Interviewer: How does a binder grip a surface where greasy and aromatic side chains lie among charges that are costly to take out of water? That is the problem posed by the archaeal small ribosomal subunit protein eS24.

The target sequence is MSVEKTEEKKEEKHTEEKKLRYEIVEEKRNEFFDRLEVKFIIHHELQPTPTREEVRKYFEALYNKPEGTVYVVKILSETGKGASHGLVHIYNSKDSADKYEAKHIILRNFPELKEGEQTG

The starting nanobody is QVQLQESGGGLVQAGGSLRLSCAASGSLSSYALTGWYRQAPGKEREFVAGIDSVGNTNYADSVKGRFTISRDNAKNTVYLQMNSLKPEDTAVYYCAVPGRTLYIYTLEEVEKSFYWGQGTQVTVSS

Backbone model:
């Protein structure tokens, strides 16, 4: 399958399932925080922007990373329909994520931590 | 689009070593991940090792300390050095990269949108 043909085939219409297309734009290693910083585009057409949990699960599967190492920093809808630009942090370990990730980013990704641990 | 060609498989005794190569028709550093996967008879394909676009590596627990993934960007080639081989390492080994545009219907389907090589057989005799 040629490069051009593969992209065309992957755009086949799917009528009853979620059609999310991720495009990895850039990967950058941040040695100070022990993480990979990945810029991406989500093509979701007329579907709603995916949740932070859905995006985390995608990158966990793509990079074979365990839960707690991937954090969605932002997802910004672009003017026009069907695309959002995002940034995710992928840590080498959960310990590095706990040490280096900003609290507001952690709580945006895992809002249950706000309710379960901080109030109890 | 990249085309991937694995080589270096063969028959080896337990405790031995093999080095697999995955040659690509394009720049491997432009893909988010280049990974090695394997499929033993009667089992599902499983992740073995991966190297990302900036050189970070990741390994399945079953191969940590025995296998090493590396990349030579000048040759557009990824290697899997397999040491201390065991009979349970017997499988067809595939290299794969995610496509730049991926369809996701479920999380289990992420690997279905990868570009895959044809595979190379590794057989480890006891």
């Amino acid at each position: 399958m040629s490069v051009e043909k593969t992209e065309e085939k992957k755009e086949e219409k799917h009528t009853e399932e979620k059609k999310l297309r991720y495009e990895i734009v850039e990967e950058k290693r941040n040695e100070f925080f022990d993480r990979l910083e990945v810029k991406f585009i989500i093509h979701h057409e007329l579907q709603p922007t995916p949740t932070r949990e859905e995006v985390r699960k995608y990158f966990e599967a793509l990079y074979n990373k365990p839960e707690g190492t991937v954090y969605v920093v932002k997802i910004l809808s672009e003017t026009g329909k069907g695309a959002s630009h995002g940034l995710v942090h992928i840590y080498n370990s959960k310990d590095s994520a706990d040490k280096y990730e900003a609290k507001h980013i952690i709580l945006r990704n895992f809002p249950e931590l706000k309710e379960g641990e901080q109030t109890g | 689009q990249v085309q991937l060609q694995e080589s270096g498989g063969g028959l080896v005794q337990a405790g031995g070593s093999l080095r697999l190569s995955c040659a690509a028709s394009g720049s491997l550093s432009s893909y988010a991940l280049t990974g090695w996967y394997r499929q033993a008879p009667g089992k599902e394909r499983e992740f073995v090792a991966g190297i990302d676009s900036v050189g970070n590596t990741n390994y399945a627990d079953s191969v940590k300390g025995r296998f090493t993934i590396s990349r030579d960007n000048a040759k557009n080639t990824v290697y899997l050095q397999m040491n201390s081989l065991k009979p349970e390492d017997t499988a067809v080994y595939y290299c794969a990269v995610p496509g730049r545009t991926l369809y996701i219907y479920t999380l289990e389907e992420v690997e279905k949108s990868f570009y895959w090589g044809q595979g190379t057989q590794v057989t480890v005799s006891s």

Designer: It has to cover nonpolar atoms while leaving buried polar groups with partners. Every structure here is computed, and every verdict on binding is a prediction from a modelled interface, not a measurement. Numbering runs sequentially along each chain, without an antibody scheme.

Interviewer: The first trial combines Y31N in CDR1, D52E and V54I in CDR2, and G99T in CDR3. What happens?

Designer: The starting nanobody cannot be placed reliably, so the old contacts are unknown. The set is expected to hurt. The variant's placement is also uncertain, leaving no structural explanation.

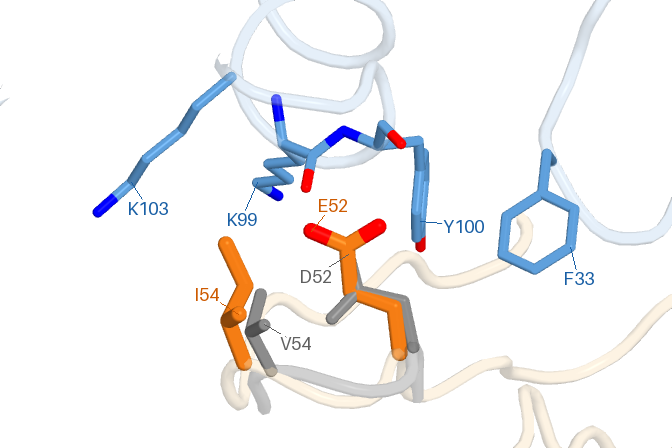
D52E and V54I are overlaid near target Phe33, Lys99 and Tyr100, with old side chains gray, new ones orange and target residues blue. Throughout, dashed lines are the polar contacts of just the one model drawn; a bond that most other predictions lack is treated as absent in the text.

Interviewer: What about D52I alone?

Designer: Again, the aspartate has no assignable partner. The modelled interface deteriorates, and the start remains the parent sequence. No dependable contacts emerge to say why.

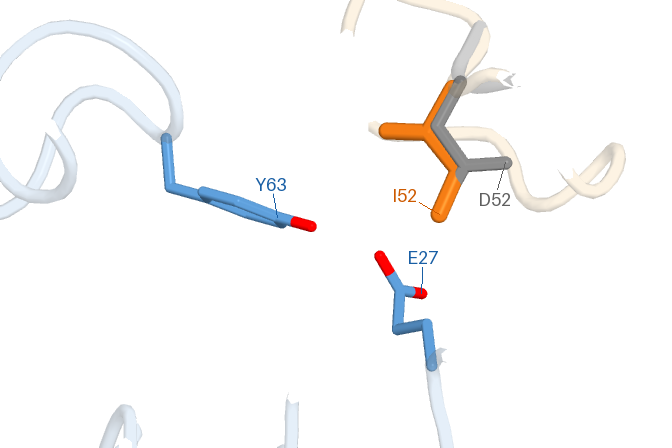
D52I is overlaid near target Glu27 and Tyr63.

Interviewer: And D52T with Y103E in CDR3?

Designer: Neither old residue has known contacts. The modelled interface improves greatly, and this becomes the parent sequence. Binder Thr52 rests against target Tyr63, while binder Glu103 lies along target Lys19 and Arg21, forming a salt bridge with the lysine. A small neutral residue plausibly suits the ring, and an acid the basic patch, but their contributions cannot be separated.

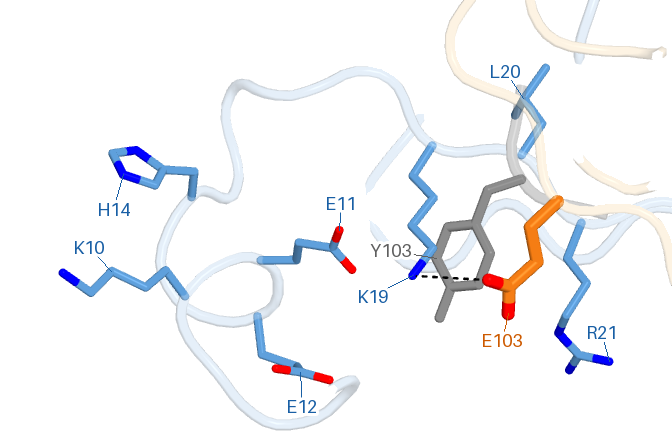
Y103E is shown with target Lys19, Leu20 and Arg21.

Interviewer: What does P98W do?

Designer: This CDR3 proline sits against Leu62 on the target's helix. The mutation is expected to hurt badly, and the binder no longer has a reliable position. Tryptophan may be too bulky, or the loop may need proline's rigidity.

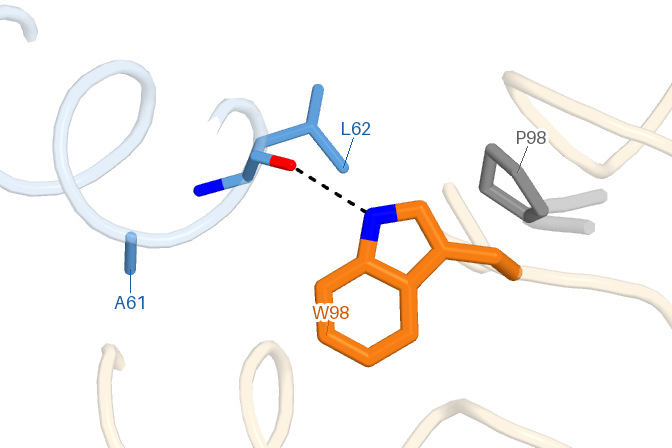
P98W is shown beside target Ala61 and Leu62.

Interviewer: How about A32I in CDR1?

Designer: The alanine touches target Ile24. The modelled interface is essentially unchanged, so alanine stays. Isoleucine meets the same residue, and its extra carbons apparently add little.

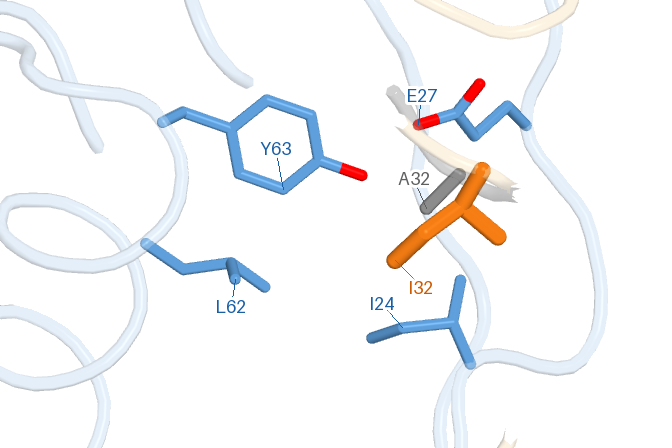
A32I is shown with target Ile24, Glu27, Leu62 and Tyr63.

Interviewer: And R100Y in CDR3?

Designer: The arginine only grazes target Tyr22, Glu23 and Ile24. The modelled interface deteriorates sharply. Tyrosine brushes target Arg21 and Tyr22, and binder Leu102 loses its contact with target Leu62. A residue with little direct contact may still support the shape of its loop.

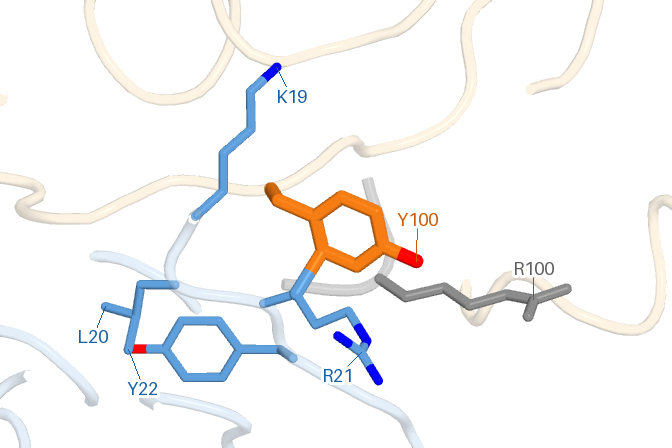
R100Y is overlaid near target Arg21 and Tyr22.

Interviewer: What comes of S53F, T101E, L102W and Y105I together?

Designer: In CDR2, Ser53 hydrogen-bonds to target Glu27 through both backbone and side chain. In CDR3, Thr101 meets target Arg21, Tyr105 meets target Lys19, and Leu102 pairs backbones with target Tyr22 while touching target Tyr58 and Leu62. The combination is expected to hurt severely. No credible placement remains, perhaps because phenylalanine lacks serine's hydroxyl or tryptophan crowds the helix.

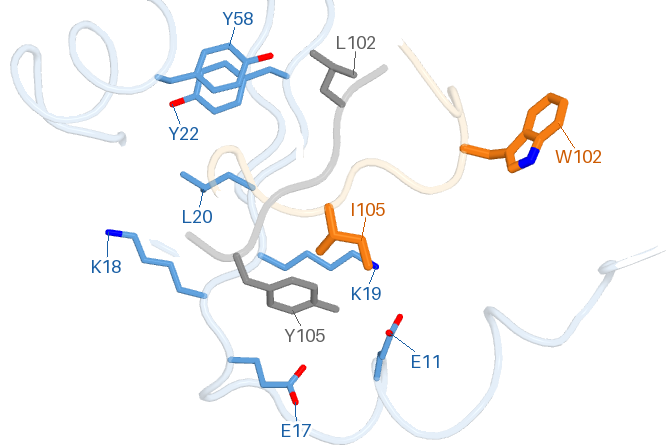
L102W and Y105I are overlaid near target Lys19, Tyr22 and Tyr58.

Interviewer: What about the charge reversal E111K?

Designer: This CDR3 glutamate has no consistent partner on the target. The mutation is expected to help, and it joins the parent sequence. Lysine hydrogen-bonds to target Asn64 and the backbone of target Ala61. Its amine probably suits the end of the helix, where exposed carbonyls accept hydrogen bonds that glutamate's side chain cannot donate.

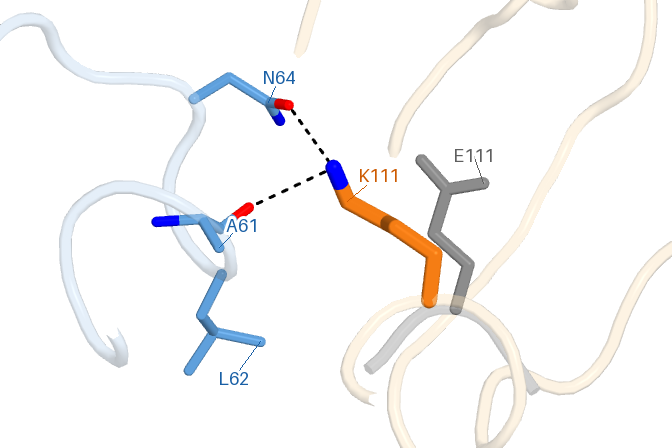
E111K is shown with target Ala61, Leu62 and Asn64.

Interviewer: And N58E with K111M?

Designer: Binder Asn58, in CDR2, hydrogen-bonds to the target backbone at Tyr63 and Asn64, and the lysine makes the bonds just described. The modelled interface deteriorates greatly, and the placement becomes uncertain. Both mutations remove side-chain donors, a likely cause, though neither is isolated.

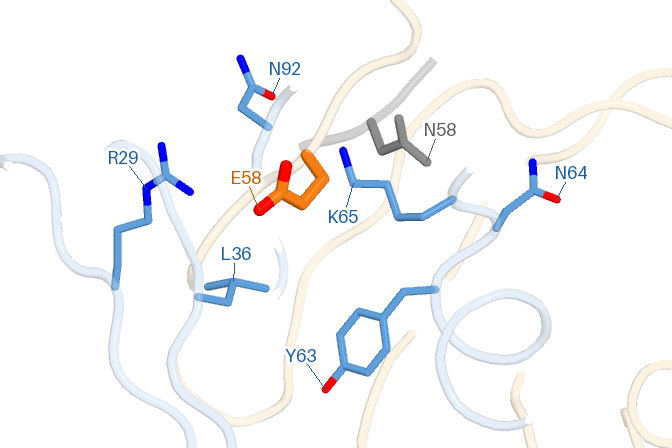
N58E is shown with target Tyr63, Asn64 and Lys65.

Interviewer: Suppose CDR3 takes L102I, Y105R, V110A and K111G.

Designer: Binder Leu102 and Lys111 hold the contacts already described, Tyr105 now touches target Lys18, and binder Val110 nestles against target Tyr58, Ala61 and Leu62. These mutations are expected to hurt a great deal, and no trustworthy arrangement results. Alanine and glycine may give up too much packing and hydrogen bonding along the helix, but any of the four could contribute.

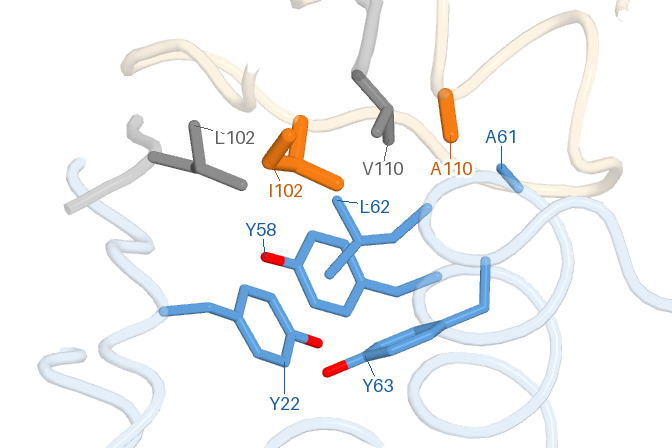
L102I and V110A are overlaid near target Tyr22, Tyr58 and Leu62.

Interviewer: How do A32E, N58Q, Y105W and F114Y fare?

Designer: Binder Ala32 touches target Ile24, binder Asn58 bonds to the target backbone, binder Tyr105 meets target Lys18, and Phe114 in CDR3 leans on target Leu62. The modelled interface deteriorates steeply, leaving no reliable contacts to inspect. Polar groups beside nonpolar target residues could be costly, as could glutamine's longer reach.

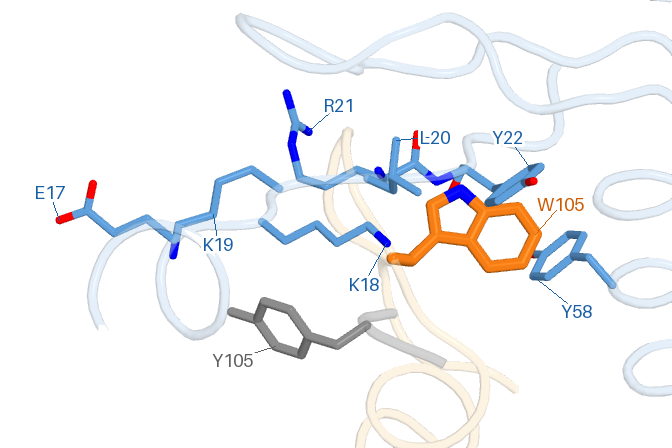
Y105W is overlaid near target Glu17, Lys18 and Lys19.

Interviewer: What of R100K with V110T?

Designer: The arginine skims the target strand from Tyr22 to Ile24, and the valine covers target Tyr58, Ala61 and Leu62. The pair is expected to hurt greatly, with the binder's position left unresolved. Threonine keeps valine's shape but may bury a hydroxyl unfavorably, and lysine may not reproduce arginine's role in the loop.

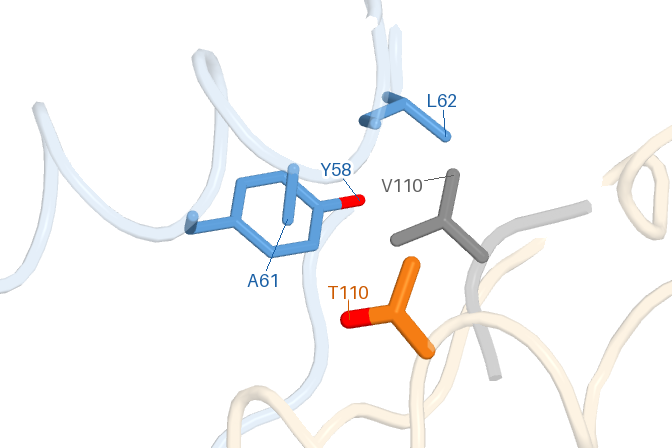
V110T is shown with target Tyr58, Ala61 and Leu62.

Interviewer: And L33D with T52I?

Designer: Leu33 in CDR1 lies against target Leu62 and Tyr63, and binder Thr52 shares that tyrosine. The modelled interface deteriorates severely and has no dependable geometry. A charge against this nonpolar patch is a likely penalty, though isoleucine at 52 is also unfavorable in its earlier trial.

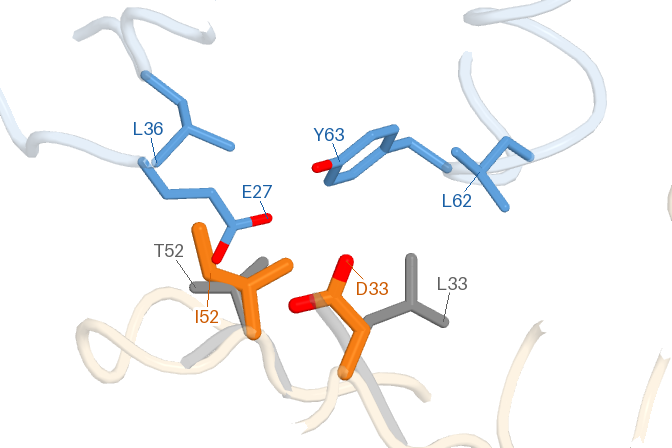
L33D and T52I are overlaid near target Leu62 and Tyr63.

Interviewer: What does V54I do by itself?

Designer: The valine rests on target Glu27. This mutation is expected to hurt badly. The binder shifts, with isoleucine meeting target Ile24 and Glu26, and binder Leu107 reaching target Ala61. Hydrogen bonds vanish between binder Ser53 and target Glu27, and between binder Asn56 and target Arg29. The new packing seems a poor trade for those polar anchors.

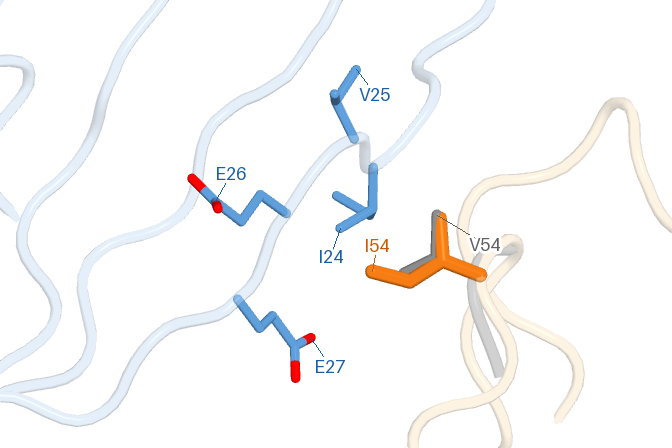
V54I is overlaid near target Ile24, Glu26 and Glu27.

Interviewer: How about S53H with Y105E?

Designer: The serine bonds to target Glu27, and the tyrosine touches target Lys18. The modelled interface deteriorates sharply, with no convincing placement. Histidine may not fit where serine does, and any attraction between glutamate and the target's lysines apparently cannot make up for what is lost.

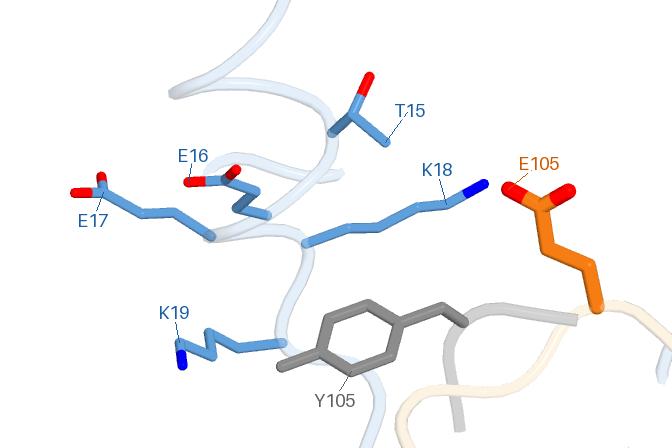
Y105E is overlaid near target Glu17, Lys18 and Lys19.

Interviewer: What happens with T34M, N56D, V110I and S113K?

Designer: Thr34 in CDR1 and Ser113 in CDR3 lack persistent target contacts. Asn56 in CDR2 hydrogen-bonds to target Arg29 and Asn92, and binder Val110 covers target Tyr58, Ala61 and Leu62. The set is expected to help and is carried forward.

Binder Asp56 forms a salt bridge with target Arg29, binder Ile110 touches target Tyr58 and Leu62, and the other two still have no regular partner. Binder Tyr31 gains contact with target Val25 and Glu26, while binder Ala32 leaves target Ile24 and binder Leu102 leaves target Leu62. The charge pair is a plausible contributor, but no mutation is isolated.

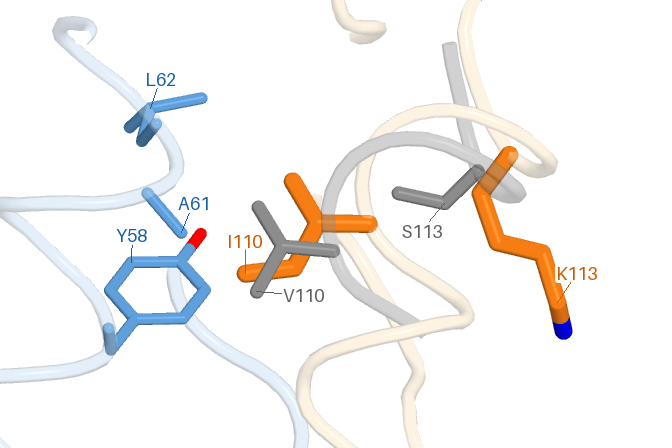
V110I and S113K are shown with target Tyr58, Ala61 and Leu62.

Interviewer: And A32I on this parent sequence?

Designer: The alanine now has no lasting target contact. The modelled interface holds about level, so the mutation is not kept. Isoleucine finds no partner either. Binder Arg100 gains hydrogen bonds to the backbone of target Ile24, while binder Tyr31 loses target Val25 and Glu26, and binder Thr101 loses target Glu23. These changes may cancel.

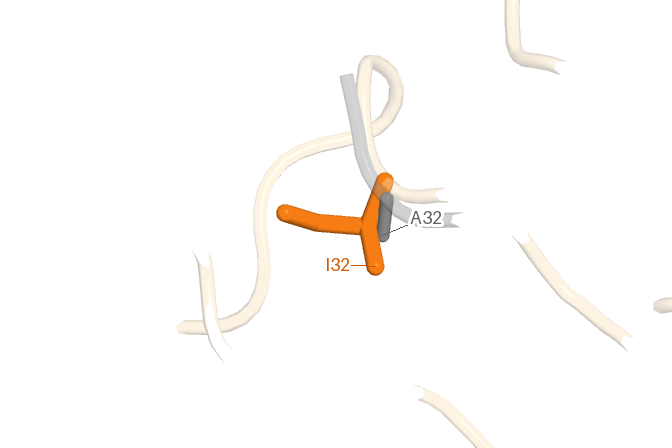
A32I is shown with no target residue near enough to draw.

Interviewer: Which design comes out best overall?

Designer: The one carrying T34M, D52T, N56D, Y103E, V110I, E111K and S113K. Its modelled interface improves greatly on the start and is predicted with confidence.

Its sequence is QVQLQESGGGLVQAGGSLRLSCAASGSLSSYALMGWYRQAPGKEREFVAGITSVGDTNYADSVKGRFTISRDNAKNTVYLQMNSLKPEDTAVYYCAVPGRTLEIYTLEEIKKKFYWGQGTQVTVSS

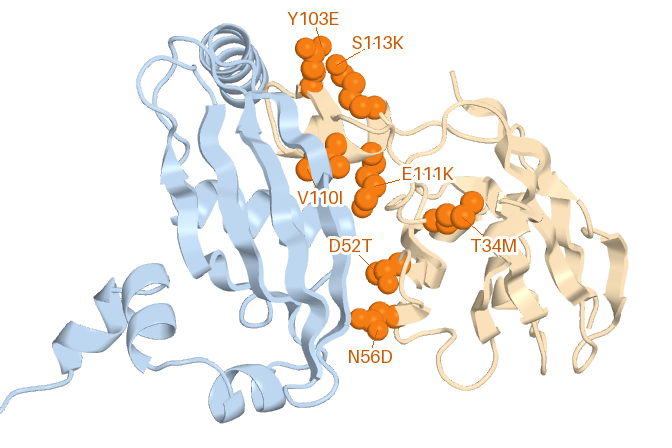
The whole complex shows the target in pale blue and the binder in pale orange, with side chains that differ from the start as orange spheres.

Interviewer: So what does this target want from a binder?

Designer: The predictions favor nonpolar cover for the target's helix at Tyr58, Leu62 and Tyr63, supplied by binder Leu33, Pro98, Leu102, Ile104, Leu107, Ile110 and Phe114, with a compact threonine at 52. Binder Leu102 and Ile104 also pair backbones with the target strand at Tyr22 and Leu20.

Around that core, they favor matched polar groups. Binder Asn58 and Lys111 donate hydrogen bonds at the helix end, acids at binder positions 56 and 103 face target Arg29 and the target's Lys19 and Arg21 respectively, and small Ser53 and Val54 in CDR2 meet target Glu27.

They disfavor tryptophan at binder position 98, tyrosine at 100 and even isoleucine at 54, while isoleucine at 32 gains nothing. Less certainly, because those mutations come in groups, they argue against bulk at 53, polar side chains at 33 or 110, and removing the donors at 58 and 111.